Q: The target is the HTH-type transcriptional repressor KstR2 from Arhodomonas, and the binder is a nanobody.
Target sequence: MVMQDAPGAGDGADTPRERILQAAARLFAEHGFHATGMKELERETGLGRSSLYYQFSSKEEILFEILTRYLRALIAYGNGLLAEPMTAEERLRALSRRVMETIAHHRPELTVCFREQHAIGAERHEAVQALHRDYEAVWAAVLQRGVDDGSFRRGGPFTVKALLGLHHYSYLWLRPDGSRTPREIADEFVDLVLDGLASGD
Starting nanobody, the first parent, numbered like the target straight along the chain: QVQLQESGGGLVQAGGSLRLSCAASGSTSSINAMGWYRQAPGKQRELVAVIAGAFAFYADSVKGRFTISRDNAKNTVYLQMDSLRPEDTAVYYCNALEVGGFRQQYWGQGTQVTVSS

Structure prediction before any mutation:
Amino acid sequence: MVMQDAPGAGDGADTPRERILQAAARLFAEHGFHATGMKELERETGLGRSSLYYQFSSKEEILFEILTRYLRALIAYGNGLLAEPMTAEERLRALSRRVMETIAHHRPELTVCFREQHAIGAERHEAVQALHRDYEAVWAAVLQRGVDDGSFRRGGPFTVKALLGLHHYSYLWLRPDGSRTPREIADEFVDLVLDGLASGD
Amino acid sequence: QVQLQESGGGLVQAGGSLRLSCAASGSTSSINAMGWYRQAPGKQRELVAVIAGAFAFYADSVKGRFTISRDNAKNTVYLQMDSLRPEDTAVYYCNALEVGGFRQQYWGQGTQVTVSS
């Protein structure tokens, strides 16, 4: 038996739940949330109606899982880094690498996050926004540990904003099979940030 | 609503230089990253450079030859293109991304750069 990892690490592969999420991410990314029905999900997954509805009671519930699963995984990963005896640079690199690997290998899901977040209902929308805030707080905490121990000259909201911008902008261009790996790009981003923090601007 | 207007394209001989500008207007206070892409005929659009805060990142093919910079007071991003080569020939597009990640992106209309041998 293969242990089920965090959503960004190797797939959990062939469970009905995972098949539904992967199919839904592709269909929502390609056709939009509203244009994709439960019947199309049945066809795409090869699952019967009862199996589909056992896993998810509505396509909004499927959308909510897509919008939140990678945020939760990244938050848990980052909090794990903060709990370990690591240098500030090691934490920043590890977080950067995990984010870039997630972006490179889960493009349909990120396309849905980018383009379809508006389709979620008001109650669930706030839950999604709270996770975004928690995720940004992980980056802020990683930077602050380095400021506190003298490794980084500065942190703060502007630096967090720039790091988020740099990493998330890569969704527009990053390929897993490009000339540089997601890990190599992440390391270059961290090198840029560390040089800028050292040079004073 | 943000609008992006590119300028500065044109014809230049190999080895020459060109400076592209992208002026952003409208509700620009939310823009967190801006970049340049290019598309040659029959090819996919590819990243050239991106700037976010004080940090600039370049595609390998242009590193050392191109410099991206930003004037926040003018809401304008520049691409200084030196040591131009015929393979740099493309339509160059400006792109901007709103604060908070992937909520909204904006594209300019493009400006042609042609590098003759």
């Amino acid at each position: 038996m293969v242990m089920q990892d965090a959503p960004g690490a190797g797939d959990g592969a062939d469970t009905p739940r995972e098949r539904i999420l992967q199919a839904a991410a592709r269909l929502f990314a390609e056709h939009g949330f509203h244009a994709t029905g439960m019947k199309e999900l049945e066809r795409e997954t090869g699952l019967g109606r009862s199996s589909l509805y056992y896993q998810f009671s509505s396509k909004e519930e499927i959308l909510f899982e897509i919008l939140t699963r990678y945020l939760r995984a990244l938050i848990a990963y980052g909090n794990g880094l903060l709990a370990e005896p690591m240098t500030a640079e090691e934490r920043l690199r590890a977080l950067s690498r995990r984010v870039m690997e997630t972006i490179a290998h889960h493009r349909p899901e990120l396309t849905v996050c980018f383009r379809e977040q508006h389709a979620i209902g008001a109650e669930r929308h706030e839950a999604v926004q709270a996770l975004h805030r928690d995720y940004e707080a992980v980056w802020a905490a990683v930077l602050q540990r380095g400021v506190d121990d003298g490794s980084f000259r500065r942190g703060g909201p502007f630096t967090v904003k720039a790091l988020l911008g740099l990493h998330h902008y890569s969704y527009l261009w990053l390929r897993p099979d490009g000339s540089r790996t997601p890990r190599e790009i992440a390391d270059e981003f961290v090198d840029l940030v560390l040089d800028g923090l050292a040079s004073g601007d | 609503q943000v609008q992006l207007q590119e300028s500065g394209g044109g014809l230049v001989q190999a080895g020459g230089s060109l400076r592209l500008s992208c002026a952003a207007s409208g509700s620009t206070s939310s823009i967190n990253a801006m970049g340049w892409y290019r598309q040659a005929p029959g090819k996919q659009r590819e990243l050239v450079a991106v700037i976010a805060g004080a940090f600039a990142f370049y595609a390998d093919s242009v590193k050392g030859r191109f410099t991206i910079s930003r004037d926040n007071a003018k809401n304008t991003v520049y691409l200084q293109m030196d040591s131009l080569r015929p393979e740099d020939t493309a339509v160059y597009y400006c792109n901007a991304l709103e604060v908070g990640g992937f909520r909204q992106q904006y594209w300019g209309q493009g400006t042609q750069v042609t590098v003759s041998s």
All the structures and binding verdicts discussed here come from computation; none has been measured. The first variant puts tryptophan in place of Asn95, in the nanobody's CDR3 loop. In the parent, Asn95 hydrogen-bonds to the target's Tyr169 and lies against it. What does the mutation do?

A: It is predicted to diminish binding by a large margin, so the parent stands. The model gives no trustworthy placement for Trp95, so there are no new contacts to read. A likely reason is that the bulky indole doesn't fit where the small amide sat, and it can't be counted on to replace the bond to Tyr169.

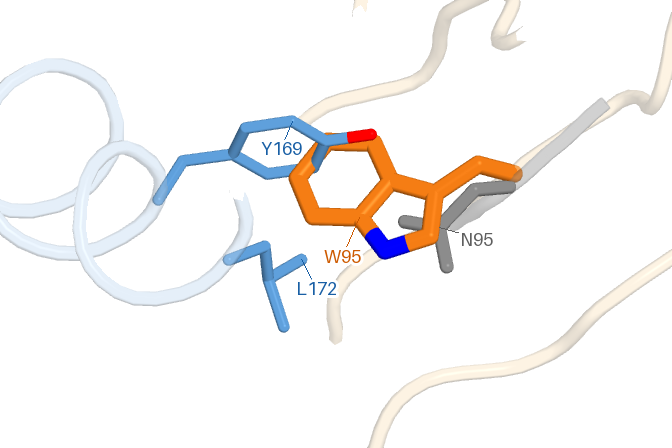
Tryptophan in place of the nanobody's Asn95, laid onto the parent's pose, with the old side chain gray, the new one orange, and the target's Tyr169 and Leu172 blue. Only one of the repeated predictions is pictured each time, with dashes for its possible hydrogen bonds; the text counts only contacts that most of the models share.

Q: The next variant has three mutations: arginine in place of Phe55 in CDR2, and lysine in place of Gly101 and tryptophan in place of Phe102 in CDR3. What were the old residues doing?

A: Phe55 sits among the target's Ala162, Leu192 and Val193, Phe102 lies against Phe114 and His168, and Gly101 only grazes His168. The predicted effect of the trio is strongly negative, and the parent is kept. Again the pose can't be trusted. Arginine would bring charge to a greasy patch, which may well hurt, but with three changes made at once the blame can't be assigned.

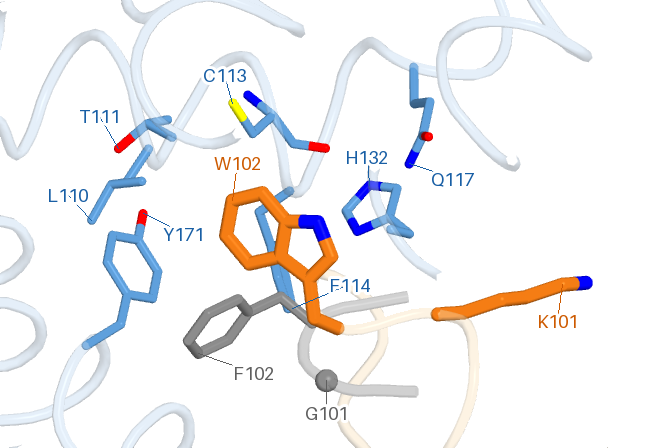
Tryptophan in place of Phe102 and lysine in place of Gly101, laid onto the parent's pose, with the target's Leu110, Thr111, Cys113, Phe114, Gln117, His132 and Tyr171.

Q: Now valine in place of Ala33 in CDR1, with aspartate in place of Gly53 and tryptophan in place of Tyr58, both in CDR2. Ala33 rests on the target's Tyr169. Do the other two matter?

A: Barely, in the parent: Gly53 skims Phe158 and Ala162, and Tyr58 skims Arg180. Even so, this variant is predicted to bind far less well, and the parent is unchanged. No reliable contacts can be read for any of the three new side chains, and nothing here separates their effects.

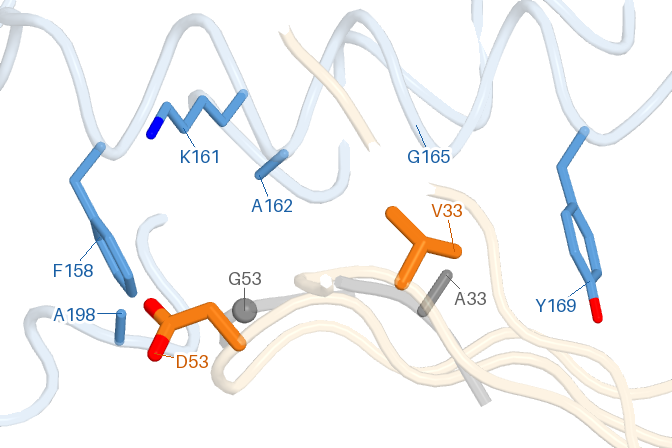
Valine in place of Ala33 and aspartate in place of Gly53, with the target's Phe158, Lys161, Ala162, Gly165, Tyr169 and Ala198.

Q: Take tryptophan in place of Phe57, in CDR2. The phenylalanine nestles among the target's Trp173, Glu188, Phe189 and Leu192. Does a larger aromatic ring help?

A: No real change is predicted, and the parent stays. Trp57 keeps Trp173 and Phe189 and adds a hydrogen bond to Glu188, but loses Leu192. Nearby, the nanobody's Lys63 gives up its salt bridge with Glu188. Gains and losses plausibly cancel.

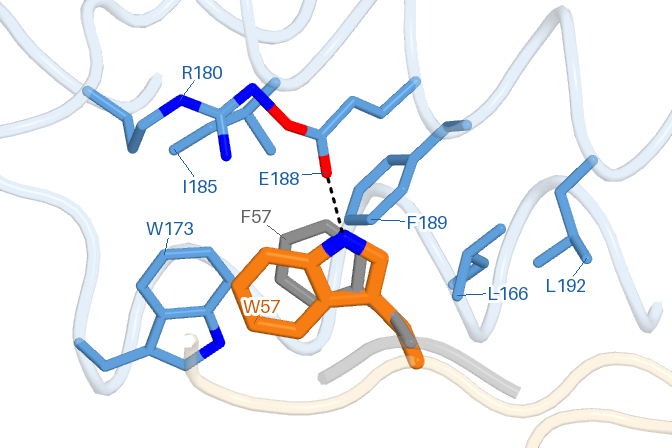
Tryptophan in place of Phe57, with the target's Leu166, Trp173, Arg180, Ile185, Glu188, Phe189 and Leu192.

Q: Next, phenylalanine in place of Ala33, the CDR1 residue resting on Tyr169. Is there room for it?

A: The model finds room, yet predicted binding comes out level with the parent, which is retained. Phe33 keeps Tyr169 and adds Lys161, Ala162 and Gly165. Meanwhile the nanobody's Phe102 leaves Phe114 and His168 for Gln117 and His125. That shift may offset the added contact, though the contacts alone don't settle it.

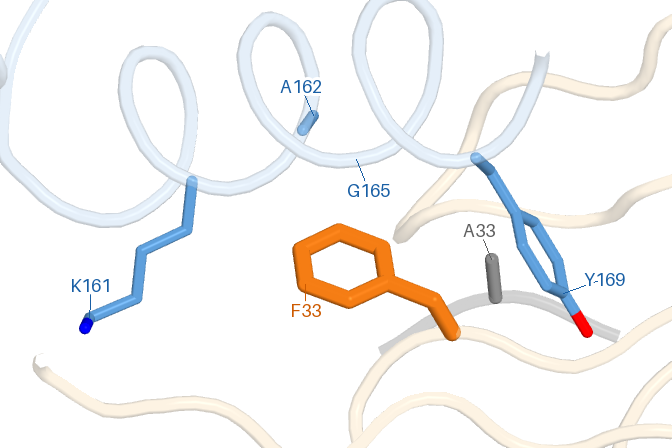
Phenylalanine in place of Ala33, with the target's Lys161, Ala162, Gly165 and Tyr169.

Q: Back to Phe57, this time with leucine in its place. The surroundings are the same: Trp173, Glu188, Phe189 and Leu192. Can a greasy side chain without a ring do the job?

A: The mutation is predicted to diminish binding plainly, so Phe57 remains in the parent. Leu57 has no dependable modelled position. Since tryptophan held level here and leucine did not, the likely inference is that this spot, beside the target's Trp173 and Phe189, favors a flat aromatic ring over mere oiliness.

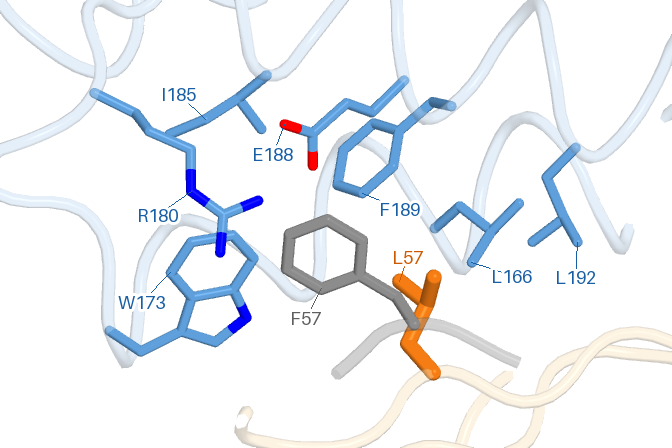
Leucine in place of Phe57, with the target's Leu166, Trp173, Arg180, Ile185, Glu188, Phe189 and Leu192.

Q: Consider phenylalanine in place of Arg103, in CDR3. The arginine does little in the parent, just brushing the target's Phe114. What happens?

A: The predicted effect is positive and large, and this variant becomes the parent. Phe103 settles among Tyr70, Cys113, Phe114, His132 and His168, while its backbone hydrogen-bonds to Gln117. Elsewhere, the backbones of Ser29 and Ile31 bond to Lys161. Phe102 loses Phe114 and His168. The probable reason is that an idle charged side chain gives way to an aromatic one that suits a largely aromatic pocket.

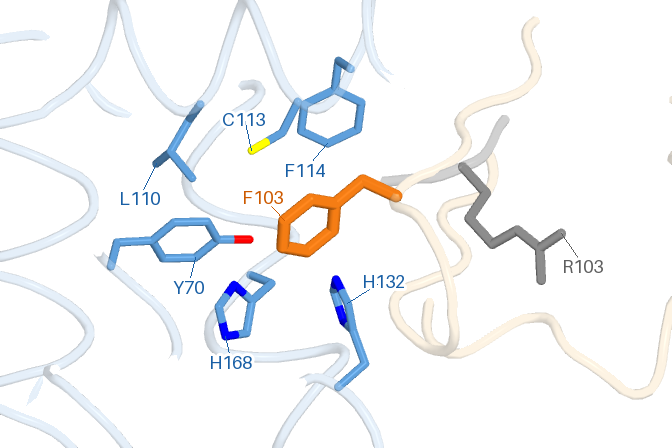
Phenylalanine in place of Arg103, with the target's Tyr70, Leu110, Cys113, Phe114, His132 and His168.

Q: With Phe103 in the parent, the next variant has phenylalanine in place of Gln105, also in CDR3. Gln105 lies against Phe114. Does another ring pay off?

A: Yes, this mutation is predicted to boost binding clearly, and it joins the parent. Phe105 keeps Phe114 and reaches Tyr169 and Leu172 as well. The nanobody's Tyr37 and Trp107 now touch Leu172, though Tyr37 lets go of Trp173 and two backbone hydrogen bonds disappear, from Gly35 to Tyr169 and from Val99 to His132. A hydrophobic ring probably suits these neighbors better than a polar amide.

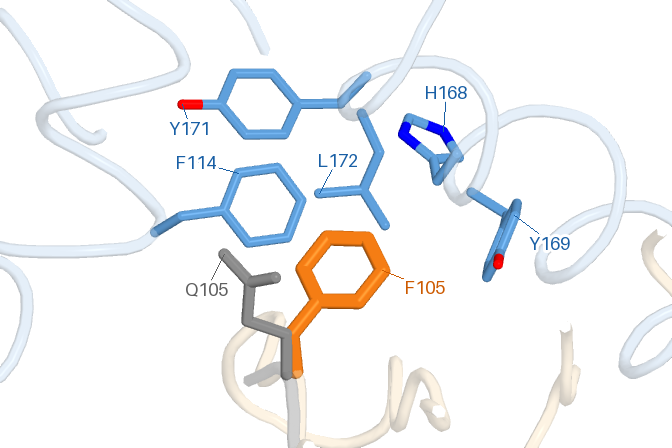
Phenylalanine in place of Gln105, with the target's Phe114, His168, Tyr169, Tyr171 and Leu172.

Q: Now isoleucine in place of Asn32, in CDR1. The asparagine side chain hydrogen-bonds to the backbone of the target's Lys161 and also packs against that residue. Is the bond worth more than grease?

A: Neither wins: the predicted effect is neutral, and Asn32 stays. Ile32 loses the hydrogen bond but touches Leu164 and Gly165 along with Lys161. Leu97 and Val99 in CDR3 each drop a contact, with Gly165 and Leu164 in turn. Polar and hydrophobic contact seem to be worth about the same here.

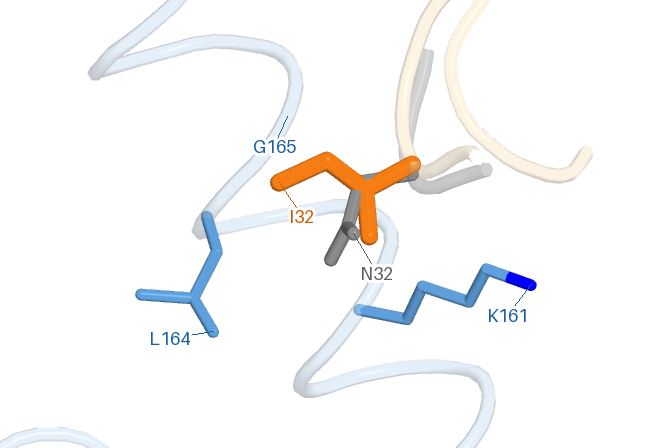
Isoleucine in place of Asn32, with the target's Lys161, Leu164 and Gly165.

Q: What about lysine in place of Ala54, in CDR2? The alanine has no steady contact with the target.

A: Predicted binding doesn't move, and the parent keeps Ala54. Lys54 merely grazes Gly196, and Phe102 picks up a contact with Ile120. The simplest reading is that this position lies too far out for a longer, charged side chain to gain a firm hold.

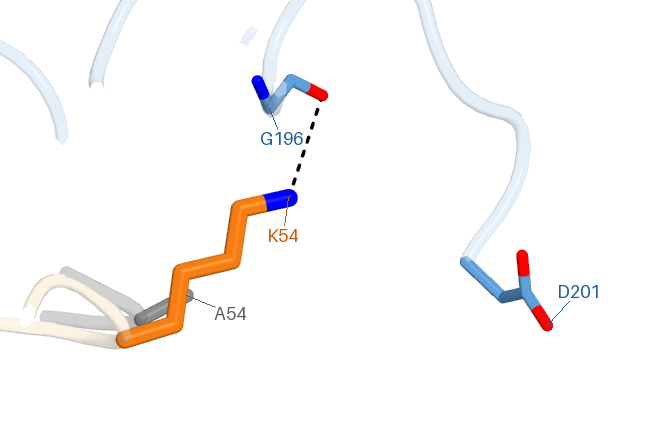
Lysine in place of Ala54, with the target's Gly196 and Asp201.

Q: Another triple variant: serine in place of Ala54 and valine in place of Phe55, both in CDR2, with glycine in place of Phe102 in CDR3. In this parent Phe55 touches Ala162, Leu192 and Val193, and Phe102 touches Gln117, His125, Val128 and Gln129. Does losing two rings cost much?

A: Apparently not. The variant is predicted to match the parent, which is kept. Ser54 still finds no steady partner, Val55 holds on to Leu192 and Val193, and Gly102 hardly meets the target. The backbone of Gly101 swaps its bond to His132 for one to Gln129, and Phe103 loses its backbone bond to Gln117. Any opposing effects among the three would be hidden in this result.

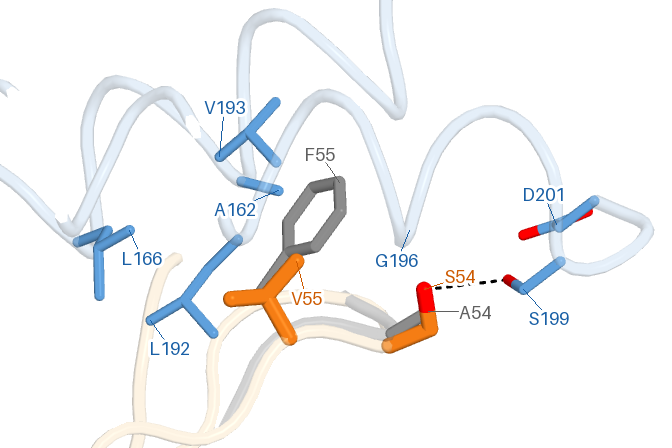
Valine in place of Phe55 and serine in place of Ala54, with the target's Ala162, Leu166, Leu192, Val193, Gly196, Ser199 and Asp201.

Q: Next is histidine in place of Val99, in CDR3, where the valine packs against Leu164. Does a polar ring find a partner?

A: It does, in the model: His99 hydrogen-bonds to the target's His132. Still, predicted binding is essentially unchanged, and Val99 remains. The contact with Leu164 goes, as does the backbone bond from Gly101 to His132, while Phe103 gains Tyr135. One interaction seems to have been exchanged for another.

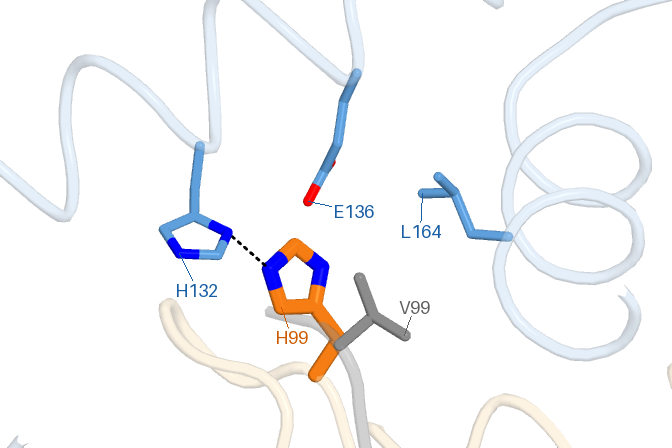
Histidine in place of Val99, with the target's His132, Glu136 and Leu164.

Q: Here is glycine in place of Phe102 on its own. The phenylalanine meets Gln117, His125, Val128 and Gln129, so surely removing the side chain tests its worth?

A: It does, and the predicted outcome is a tie, so the parent stays. Gly102 only skims Gln117, Gln129 and His132. Gly101's backbone turns from His132 to Gln129, and Phe103's backbone releases Gln117. The inference is that Phe102's ring, for all its contacts, adds little in this parent.

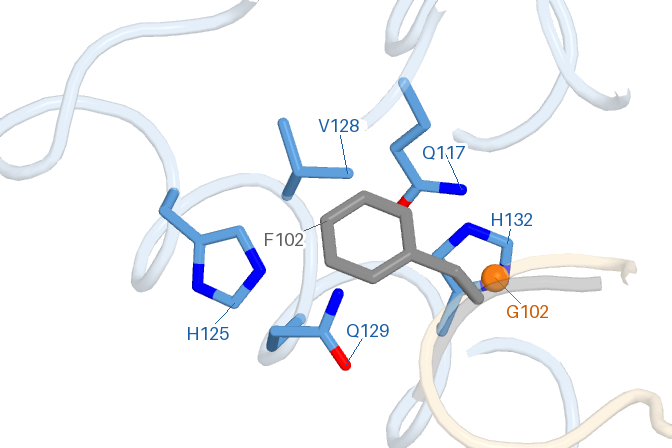
Glycine in place of Phe102, with the target's Gln117, His125, Val128, Gln129 and His132.

Q: And glycine in place of Ala56, in CDR2? The alanine just grazes Leu192.

A: No shift in binding is predicted, and Ala56 stays. Gly56 grazes the same leucine and nothing else changes, as might be expected from removing one small methyl group at the margin of the contact.

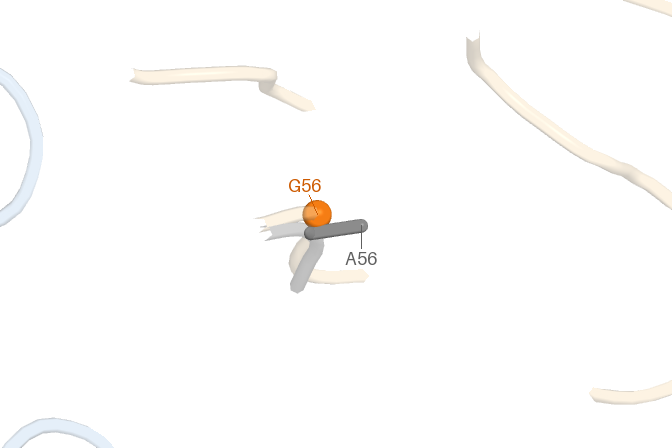
Glycine in place of Ala56, with no target residue close enough to be drawn.

Q: Now three mutations together: isoleucine in place of Asn32, valine in place of Phe55 and histidine in place of Val99. The old residues bond to Lys161's backbone, pack on Ala162, Leu192 and Val193, and pack on Leu164, respectively. What does the combination do?

A: It is predicted to boost binding clearly, and all three enter the parent. Ile32 touches Lys161, Leu164 and Gly165; Val55 keeps Leu192 and Val193; His99 bonds to His132. Phe103 reaches Tyr135, and Gln104 gains a hydrogen bond to His118. Isoleucine and histidine were each neutral alone, and valine has never been tried alone, so the gain belongs to the set. The contacts don't show why the set does better.

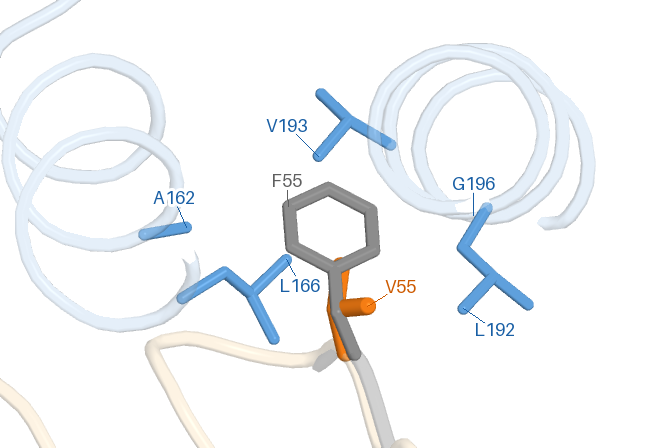
Valine in place of Phe55, with the target's Ala162, Leu166, Leu192, Val193 and Gly196.

Q: With Ile32, Val55 and His99 in the parent, take asparagine in place of Phe102. The ring still touches Gln117, His125, Val128 and Gln129. Would an amide do better?

A: It is predicted to do equally well, no more, and Phe102 is retained. Asn102 hydrogen-bonds to Gln117 and also touches His132, but Gln104 loses its bond to His118. A polar side chain can evidently be accommodated here in the model, without a net gain.

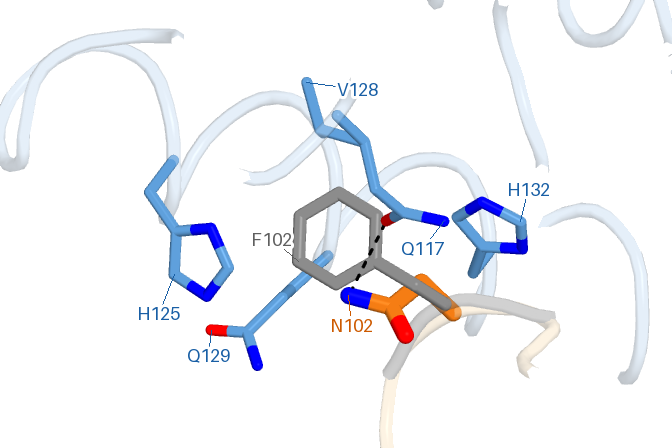
Asparagine in place of Phe102, with the target's Gln117, His125, Val128, Gln129 and His132.

Q: And serine in place of Phe102, against the same neighbors?

A: Once more the prediction shows no meaningful difference, and the parent holds. Ser102 hydrogen-bonds to Gln117 and rests on His132, giving up the other contacts. As with glycine and asparagine, the position looks tolerant.

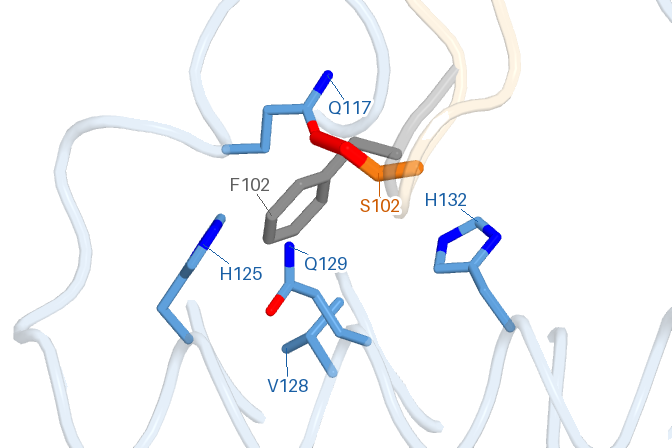
Serine in place of Phe102, with the target's Gln117, His125, Val128, Gln129 and His132.

Q: Consider aspartate in place of Ile32. The isoleucine touches Lys161, Leu164 and Gly165. With a lysine so close, does a negative charge help?

A: The predicted effect is negative, and plainly so; Ile32 stays. Asp32 does form a salt bridge with Lys161, but it loses Leu164 and Gly165, and Phe57 loses Leu192. A plausible reason is that stripping water from a charged group costs more than the salt bridge returns, a cost that uncharged asparagine or isoleucine would largely avoid.

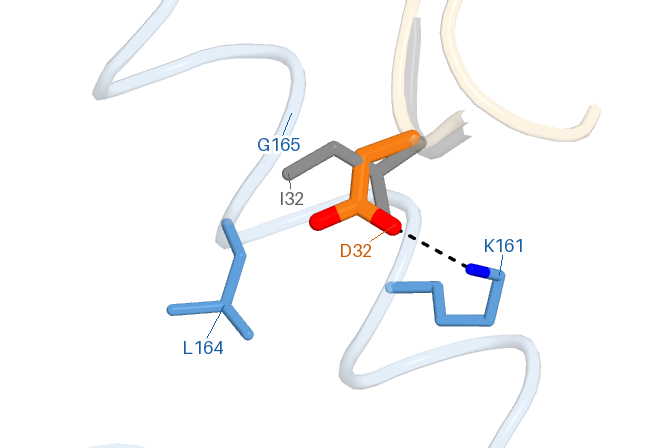
Aspartate in place of Ile32, with the target's Lys161, Leu164 and Gly165.

Q: Which design is the overall best, then?

A: It is the parent that still stands, with Ile32, Val55, His99, Phe103 and Phe105, and it is predicted to bind far better than the start.
Best design: QVQLQESGGGLVQAGGSLRLSCAASGSTSSIIAMGWYRQAPGKQRELVAVIAGAVAFYADSVKGRFTISRDNAKNTVYLQMDSLRPEDTAVYYCNALEHGGFFQFYWGQGTQVTVSS

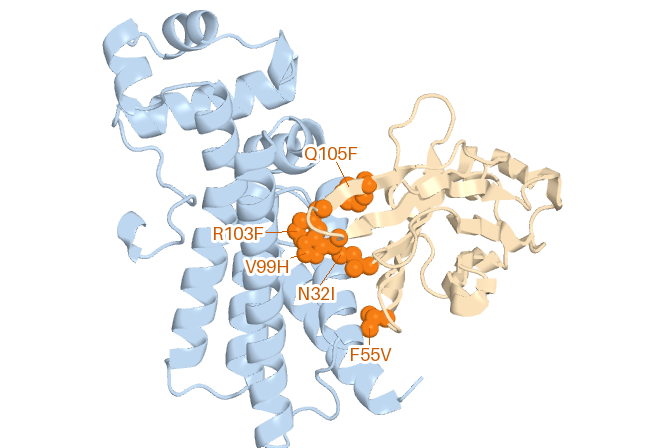
The whole complex, with the target pale blue, the nanobody pale orange, and the side chains that differ from the start shown as orange spheres.

Q: What does this target want from a binder?

A: The predictions favor aromatic side chains on its mostly helical, ring-rich surface. Phenylalanine at 103, among Phe114, His132, Tyr135 and His168, brings the largest gain, and phenylalanine at 105, against Phe114, Tyr169 and Leu172, adds a clear one. Position 57 needs a ring beside Trp173 and Phe189: phenylalanine and tryptophan are level, and leucine is worse. At 95, keep the small, polar asparagine that bonds to Tyr169, and avoid tryptophan.

At 32, an uncharged side chain is favored, whether asparagine or isoleucine; aspartate is worse despite its salt bridge with Lys161. Isoleucine there, valine at 55 and histidine at 99 help as a set, with no single one shown to be responsible. Position 102 is forgiving, since phenylalanine, glycine, asparagine and serine all score alike, and 54 and 56 lie at the fringe, where changes do little.

Some cautions stay open. Arginine at 55, lysine at 101 and tryptophan at 102 fail only as a group, as do valine at 33, aspartate at 53 and tryptophan at 58. Position 33 does accept phenylalanine without gain. The broader lesson is to fill the aromatic pocket first, and not to expect a new hydrogen bond or salt bridge to improve binding by itself.